The target was a VOC family protein from Bacillus, with the sequence: MNILAVVPRLYVSDLQTHLEFYKILLEQETPHEFQMNGTHVIRFTNLLLIEELNETIKNHVAATIVIDDLNEVRKLILNYNGVMITEPIQVPTGIKMIVRHPDGNIIEYIEPTLK

The starting design was a 63-residue minibinder: SEEEVLEQALSYGAHFAAFLILLLQARKEKGPDSEERVKYLEGMLAMAKKDFDEFMEEVEKQQ

Backbone model:
């Protein structure tokens, strides 16, 4: 099993105050911006920046980890007493799941379709 | 739920970023299959964007 990429999620209380810093840090002047239910999100190539005004998101998914064998990760999580938050779900571009690690961290795993 | 819809949007964003990372990496590699791999990843990136756009449209229709 190989980790192919990691896309961290950063939760901030004031997006506009910090946006310039991230654009400079990541050398990305024009990230994609979208909003869902009043939550502002900036998608950089390699990171999501999420505005959380009053700790309204109950379960912070810390990252998406891209791997080449999702079933091997699932077995490892269960063997170490982690918990499946979602079972593997097929989407057009691959298979994904959300899990709680034994230490309480919540991670999304994605096995992309690679041919 | 609103939190589930948000998570789905974040997941679509992360999946797009994932394919973009892979595509940028493939463009730097040189080998016998590099052009085919780049073309495949470009197709996957387009599909990931399409999935996101359709999801956002569907959510807007339900507001």
């Amino acid at each position: 099993m190989n980790i192919l990429a990691v896309v961290p999620r950063l939760y901030v209380s004031d997006l506009q105050t910090h946006l310039e810093f991230y654009k400079i840090l990541l050398e990305q002047e024009t990230p994609h911006e979208f909003q869902m239910n009043g939550t502002h999100v900036i998608r950089f190539t390699n990171l999501l920046l999420i505005e959380e005004l009053n700790e309204t998101i109950k379960n912070h998914v810390a990252a998406t980890i891209v791997i080449d064998d999702l079933n091997e990760v699932r077995k490892l999580i269960l063997n170490y007493n982690g918990v499946m938050i979602t079972e593997p779900i097929q989407v057009p571009t691959g298979i994904k799941m959300i899990v709680r690690h034994p230490d309480g961290n919540i991670i999304e795993y994605i096995e992309p379709t690679l041919k | 739920s609103e939190e589930e819809v948000l998570e789905q949007a974040l997941s679509y964003g992360a999946h797009f970023a994932a394919f973009l990372i892979l595509l940028l990496q493939a463009r730097k590699e040189k080998g016998p299959d590099s052009e085919e791999r780049v073309k495949y990843l470009e197709g996957m990136l387009a599909m990931a964007k399409k999935d996101f756009d359709e999801f956002m449209e569907e959510v807007e229709k339900q507001q």

The site lay mostly on the target's β-strands, where nonpolar residues such as F34, M36, V41 and I50 sat alongside the charged R9, R43, K96 and E108. Binder helix 1 supplied most of the contacts, while helix 2 reached target F34, M36, P92, T93 and the C-terminus.

All structures and outcomes below were computed with a structural model and, although plausible, have not been verified by measurement. Each round edited the best binder so far, termed the baseline, and was compared with it.

## Round 1: E2L and S11H

In helix 1, E2 made a backbone hydrogen bond to target N37, and S11 hydrogen-bonded to target K96 and E108. Replacing them with leucine and histidine was expected to reduce affinity sharply. The variant could not be placed reliably on the target, and neither edit could be blamed individually.

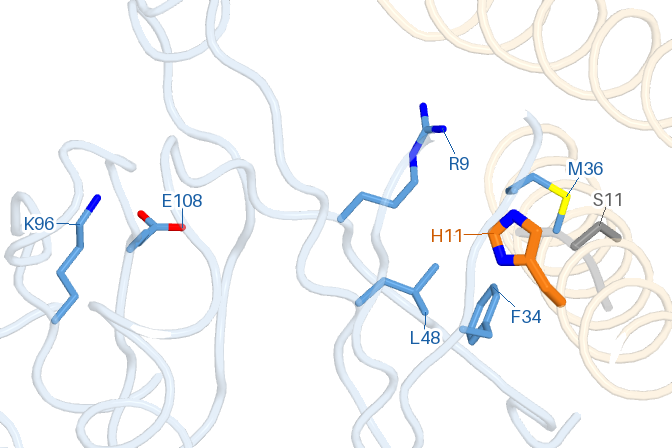
S11H with target R9, K96 and E108, showing the old side chain in gray, the new in orange and target residues in blue. Only one of the repeated predictions is pictured each time, with dashes for its possible hydrogen bonds; the text goes by what most predictions agree on, which may be fewer bonds.

## Round 2: F19N and M56G

These edits replaced F19 in helix 1, which lay against target T93 and P112, and M56 in helix 2, which met target M36. The variant ranked far worse. Its binding mode was uncertain, plausibly because both edits removed nonpolar contact surface.

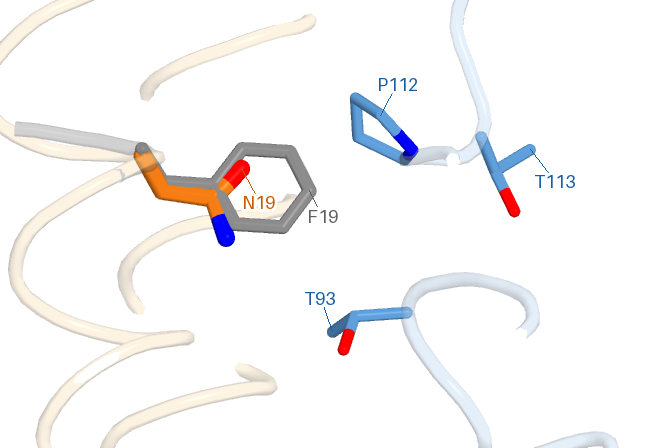
F19N, superimposed on the earlier design's pose, with target T93, P112 and T113.

## Round 3: E3D and L6Y

Early in helix 1, E3 engaged the target's I57–N59 loop, and L6 contacted target M36, T39 and I57. The edits gave a poorer predicted binder. D3 made no lasting contact, and Y6 lost target I57, suggesting a looser hold on this loop.

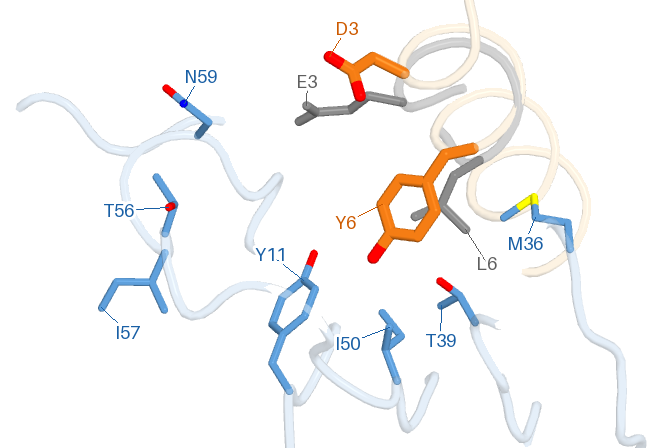
L6Y and E3D with target M36, T39, I57 and N59.

## Round 4: E3S, E7M and F52I

Binder E3 hydrogen-bonded to the target backbone at K58 and N59, E7 formed a salt bridge with target R9, and F52 in helix 2 touched target F34. Changing all three was predicted to be severely damaging. S3 and I52 lacked persistent contacts and M7 only grazed target V61, so the losses may have accumulated.

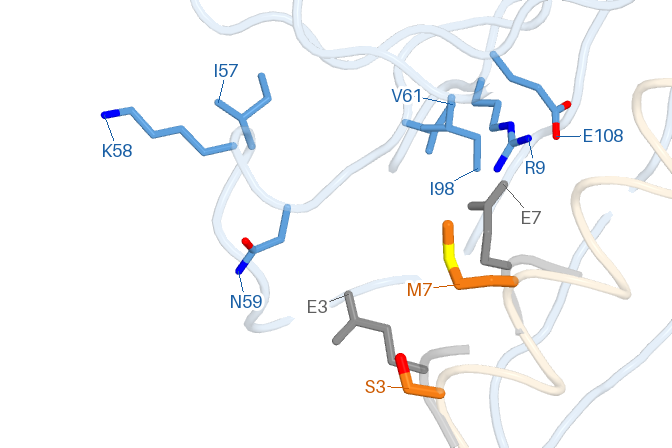
E7M and E3S with target R9, K58, N59 and V61.

## Round 5: A9F and F55Y

Target M36 lay against A9 in helix 1 and marginally touched F55 in helix 2. The edited design ranked worse. F9 additionally reached target F34 and V41, but Y55 had no stable partner and binder E2 lost target N37. The contacts did not clearly explain the decline.

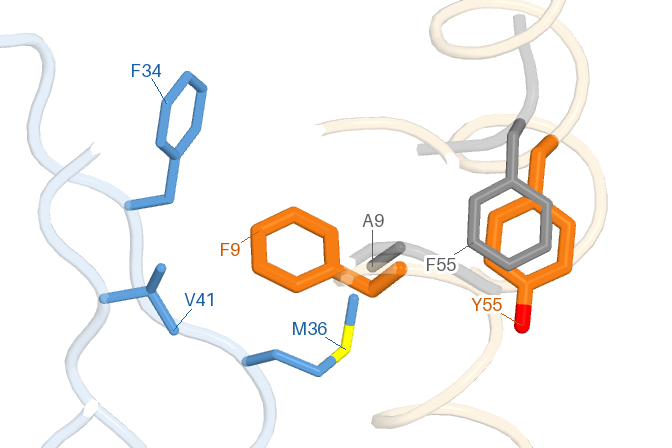
A9F and F55Y with target F34, M36 and V41.

## Round 6: E2K and L41V

The first edit reversed the charge of E2, beside target N37, and the second shortened L41 in helix 2, which grazed target L114. They were predicted to be tolerated, without gain, and the starting design remained the baseline. V41 had no regular contact, while K2 preserved the backbone hydrogen bond, which need not depend on side-chain charge.

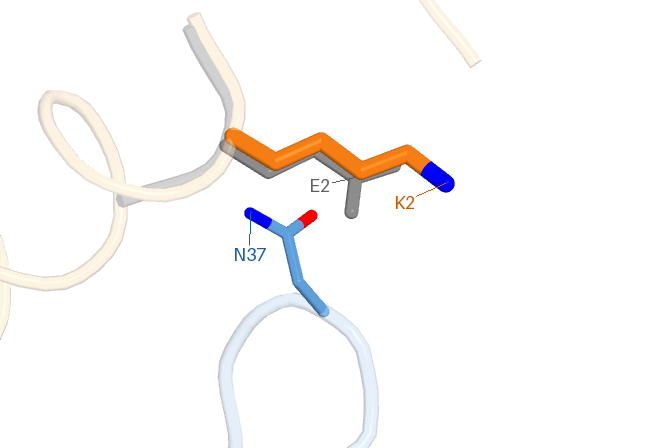
E2K beside target N37.

## Round 7: A14L and F16M

Midway along helix 1, A14 faced target T64 and F16 rested against target R43. The pair of edits was expected to reduce affinity greatly. No dependable complex emerged; leucine may have been too large for the space alanine had occupied.

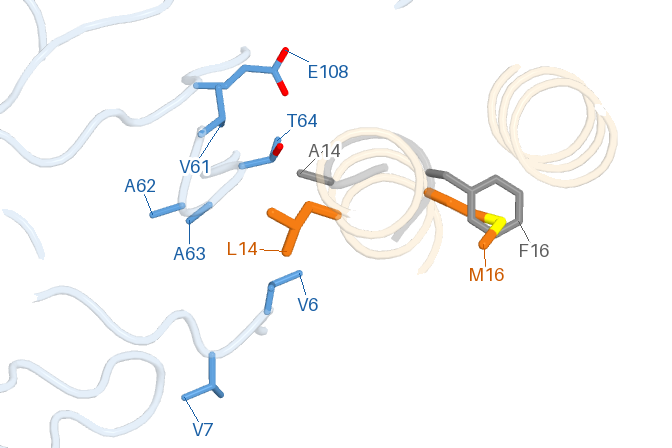
A14L and F16M with target V7, T64 and E108.

## Round 8: E3Q and L10Y

Binder E3 held the target's I57–N59 loop, while L10 sat among target V41, L48 and I50. The variant was a poorer predicted binder. Q3 merely brushed target H60, and Y10 exchanged target L48 for Y11 and T39. Either the lost loop contacts or a hydroxyl in a largely nonpolar patch could have been responsible.

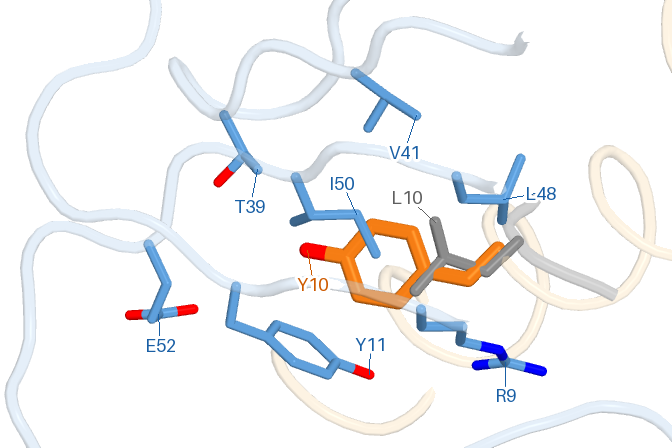
L10Y with target Y11, T39, V41, L48 and I50.

## Round 9: E7R and S11E

Binder E7 paired with target R9, and S11, one turn along, bridged target K96 and E108. This design ranked far below the baseline. It had no credible placement, possibly because the edits set like charges against target R9 and E108.

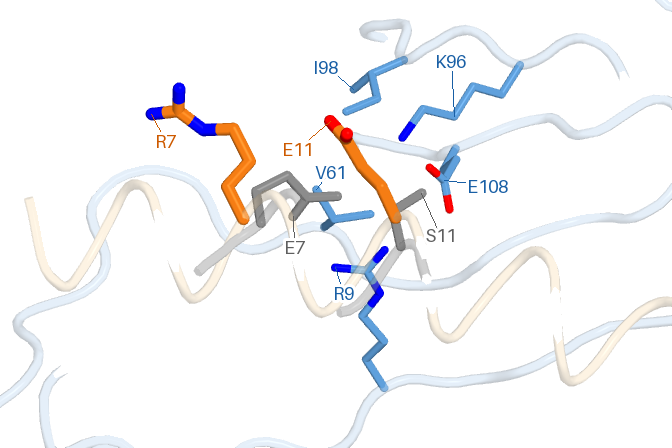
E7R and S11E, overlaid on the earlier design's pose, with target R9, K96 and E108.

## Round 10: A17S and L20E

Later in helix 1, polar residues replaced A17, which contacted target V7, and L20, which contacted target T45. The change was expected to enhance affinity, and this design became the baseline.

S17 stayed against target V7 and hydrogen-bonded to target R43 and the F44 backbone. E20 formed a salt bridge with target R43 and a hydrogen bond with T45. Supplying partners for these polar groups probably accounted for the gain, even as binder E2 lost its bond to target N37.

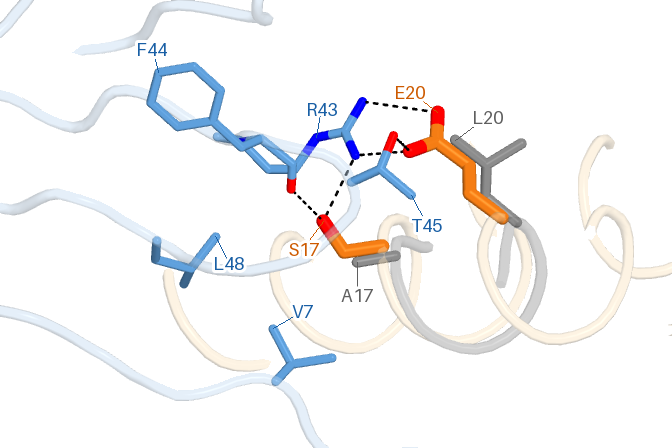
A17S and L20E with target V7, R43, F44 and T45.

## Round 11: Q8R, H15Q and F16I

In helix 1 of the new baseline, Q8 grazed target K96, H15 contacted target K96, E108 and I110, and F16 met target R43. The edits left predicted affinity about the same and were not kept. R8 found no consistent partner, Q15 hydrogen-bonded to target T93, and I16 retained target R43, suggesting some latitude at these positions.

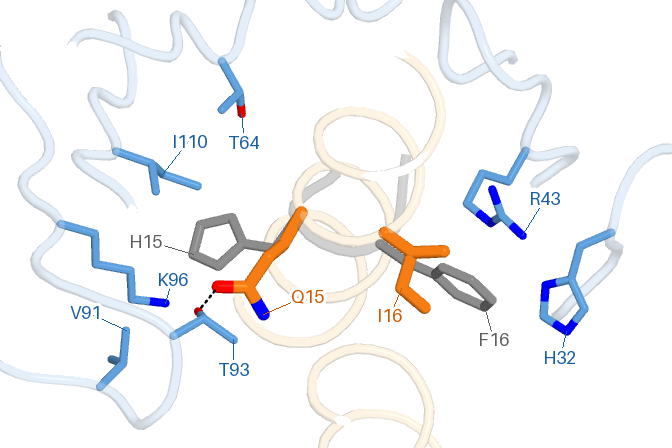
H15Q and F16I with target R43, T93, K96 and I110.

## Round 12: E2S, A14Y and Y40Q

Binder E2 lightly touched target N37 and T56, as A14 did target V7, L48, T64 and E108. Y40 in helix 2 lay along the target's C-terminus, hydrogen-bonding to its T113 backbone. The edits were predicted to be highly damaging. No reliable arrangement was found, perhaps owing to crowding at position 14 or loss of the C-terminal contacts.

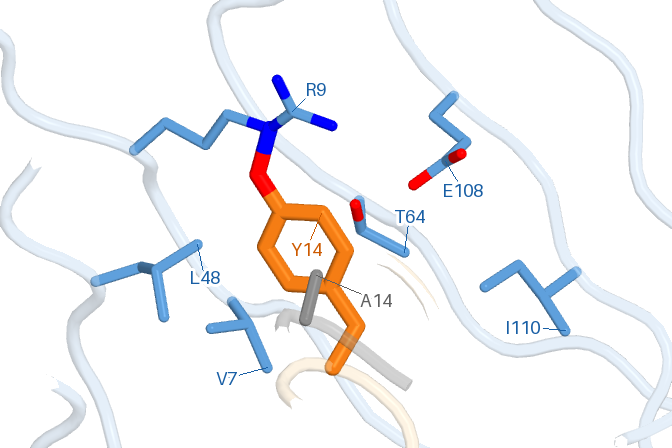
A14Y with target V7, L48, T64 and E108.

## Round 13: S17A, Y40E and L41D

This round reverted S17, which bonded to target R43 and F44, and put acids at Y40 and L41, both beside target L114. The variant ranked about level and was not retained. A17 lost the hydrogen bonds and E40 kept little contact, but D41 formed a salt bridge with target K115. That bridge may have compensated, or binder E20 may have supplied most of the earlier gain.

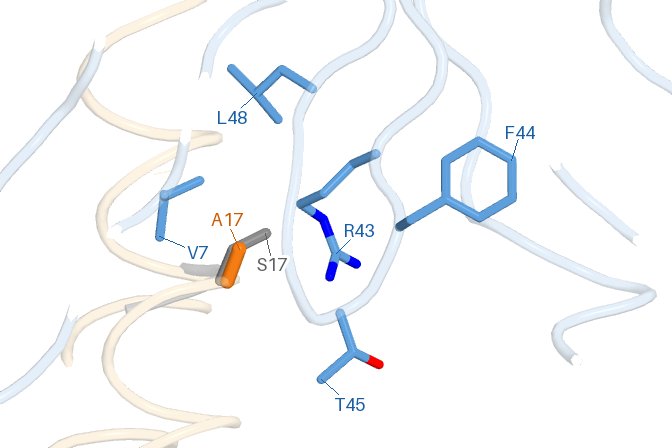
S17A with target V7, R43, F44 and T45.

## Round 14: L10F and G13L

In helix 1, L10 contacted target V41 and I50, whereas G13 scarcely reached target R43 and L48. Enlarging both was predicted to be neutral, and the baseline stood. F10 added target T39 and I57, and L13 lay against target F34, V41, R43 and L48. Why the broader contact brought no benefit was unclear.

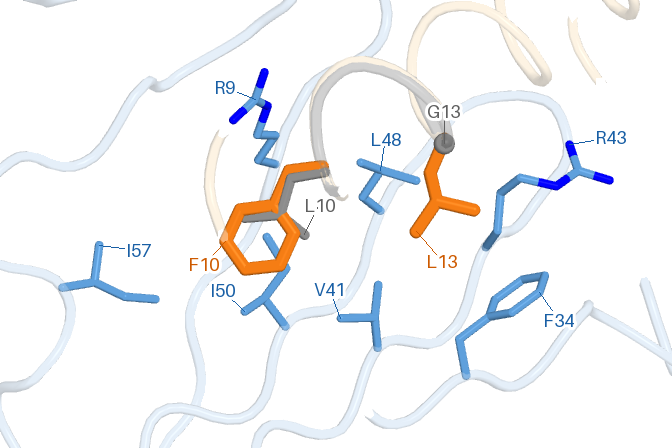
L10F and G13L with target F34, V41, R43, L48 and I50.

## Round 15: E7W, A9T and V59M

Binder E7 paired with target R9 but lay near the like-charged target E108; binder A9 and V59 both touched target M36. The edits were predicted to be tolerated, with little net change, and were not adopted. W7 contacted target V61, I98 and I106 and hydrogen-bonded to the N59 backbone, perhaps offsetting the lost salt bridge. Binder T9 and M59 both kept target M36.

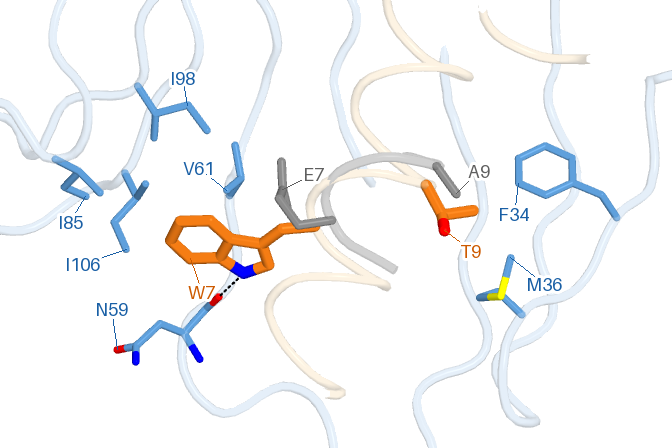
E7W and A9T with target F34, M36, N59, V61, I98 and I106.

## Round 16: L10F and A48P

The edit of L10, next to target V41 and I50, recurred with an edit of A48, which grazed target T93. The result was a much poorer predicted binder. F10 made the same contacts as in round 14, while P48 made none that persisted. Proline, which lacks the amide hydrogen needed within a helix, was the likelier cause and may have distorted helix 2.

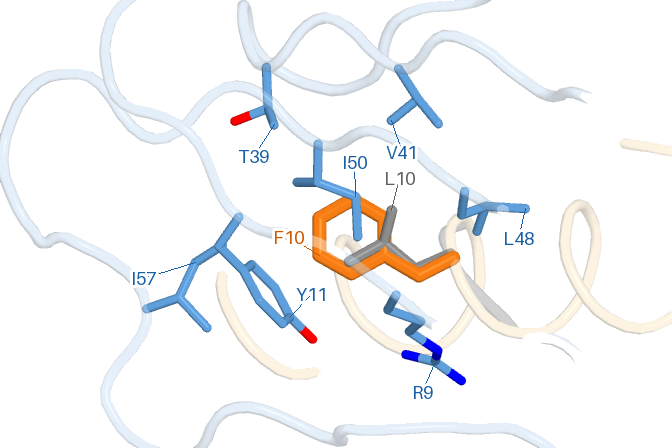
L10F with target T39, V41, I50 and I57.

## Round 17: E3W, A14F and M44Y

Aromatic residues replaced E3, on the target's T56–K58 loop, A14, near target T64, and M44, against target T93. The design ranked far worse, and its position on the target was unresolved. Every enlargement of A14 had coincided with such a result, suggesting limited room, although none was tested alone.

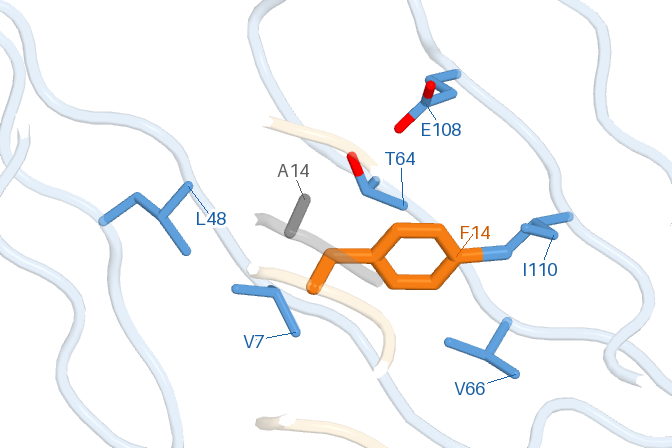
A14F with target V7, L48, T64 and E108.

## Round 18: S11H and I21M

Binder S11 bonded to target K96 and E108, and I21, late in helix 1, touched target A5 and T45. The edits were expected to reduce affinity substantially. H11 nevertheless kept both hydrogen bonds and M21 added target N46, so local contacts offered no explanation. Binder E3 and L6 lost loop contacts, hinting that the larger histidine shifted the helix.

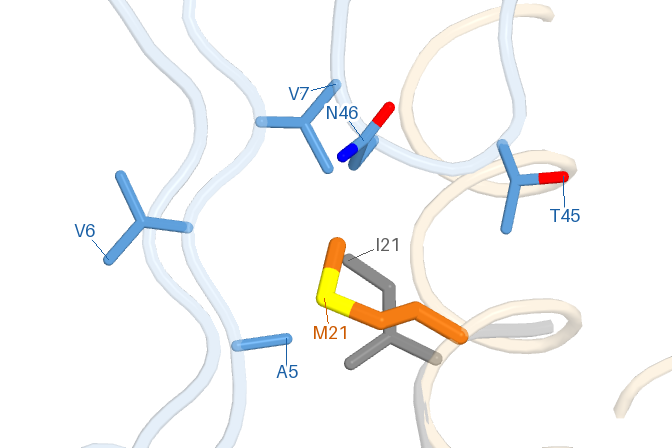
I21M with target A5, T45 and N46.

## Round 19: G13L, F16M and L22M

Along helix 1, G13 lay just within reach of target R43 and L48, F16 contacted target R43, and L22 met target L4 and P112. The combination was predicted to be advantageous and became the baseline.

L13 settled against target F34, V41, R43 and L48, M16 retained target R43, and M22 contacted target L4, A5 and V66. Fuller nonpolar packing and leucine's greater helix propensity than glycine may have helped. However, G13L had brought no gain alongside L10F, so no single edit could be credited.

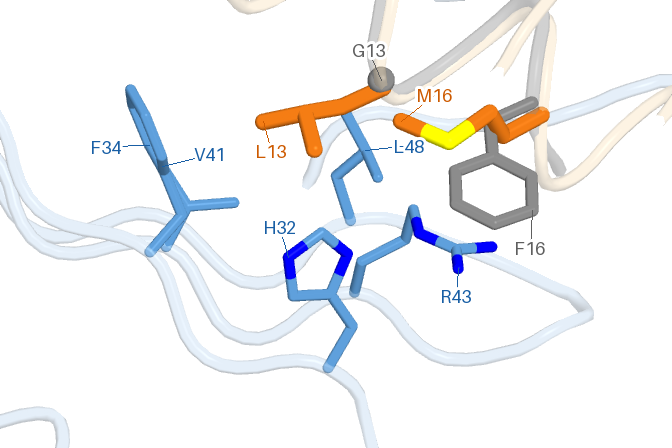
G13L and F16M with target H32, F34, V41, R43 and L48.

## The resulting design and the target's preferences

The best design came from round 19, carried G13L, F16M, A17S, L20E and L22M, and ranked far better than the start. Its interface was predicted with confidence, and its sequence was: SEEEVLEQALSYLAHMSAFEIMLLQARKEKGPDSEERVKYLEGMLAMAKKDFDEFMEEVEKQQ

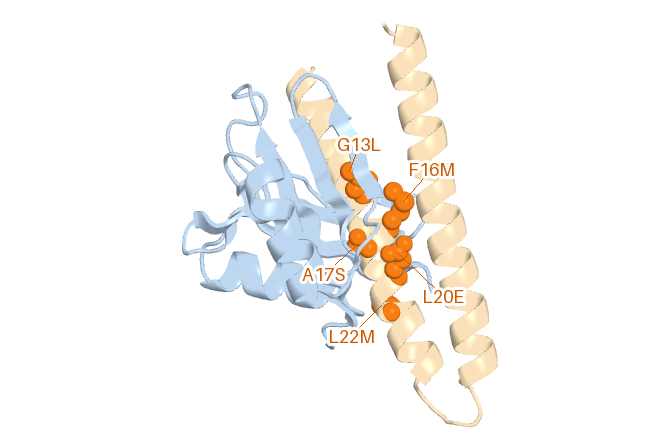
The final complex, with the target in pale blue, the binder in pale orange and side chains differing from the start as orange spheres.

The predictions favored a helix 1 that matched the target's chemistry patch by patch. Nonpolar binder residues at 6, 9, 10 and 13 covered the strands around target F34, M36, V41 and I50, with methionines at 16 and 22 extending the packing. Binder S17 and E20 supplied polar partners for target R43–T45, although alanine at 17 was tolerated in one combination. Glutamate at 3 suited the target's T56–K58 loop, and a small hydrogen-bonding serine at 11 suited target K96 and E108. Position 7 accepted glutamate or, in one variant, tryptophan. Binder F19, Y40, M44, M47, F52 and M56 provided large, mostly nonpolar side chains around these contacts.

The predictions disfavored bulk at binder position 14, histidine at 11, like charges facing target R9 and E108, proline within helix 2, replacement of E3, and the joint loss of F19 and M56. Because edits always came in groups, these preferences remained inferences. Added contact alone was not enough: the favored designs gained polar partners and nonpolar packing while keeping positions 11 and 14 small.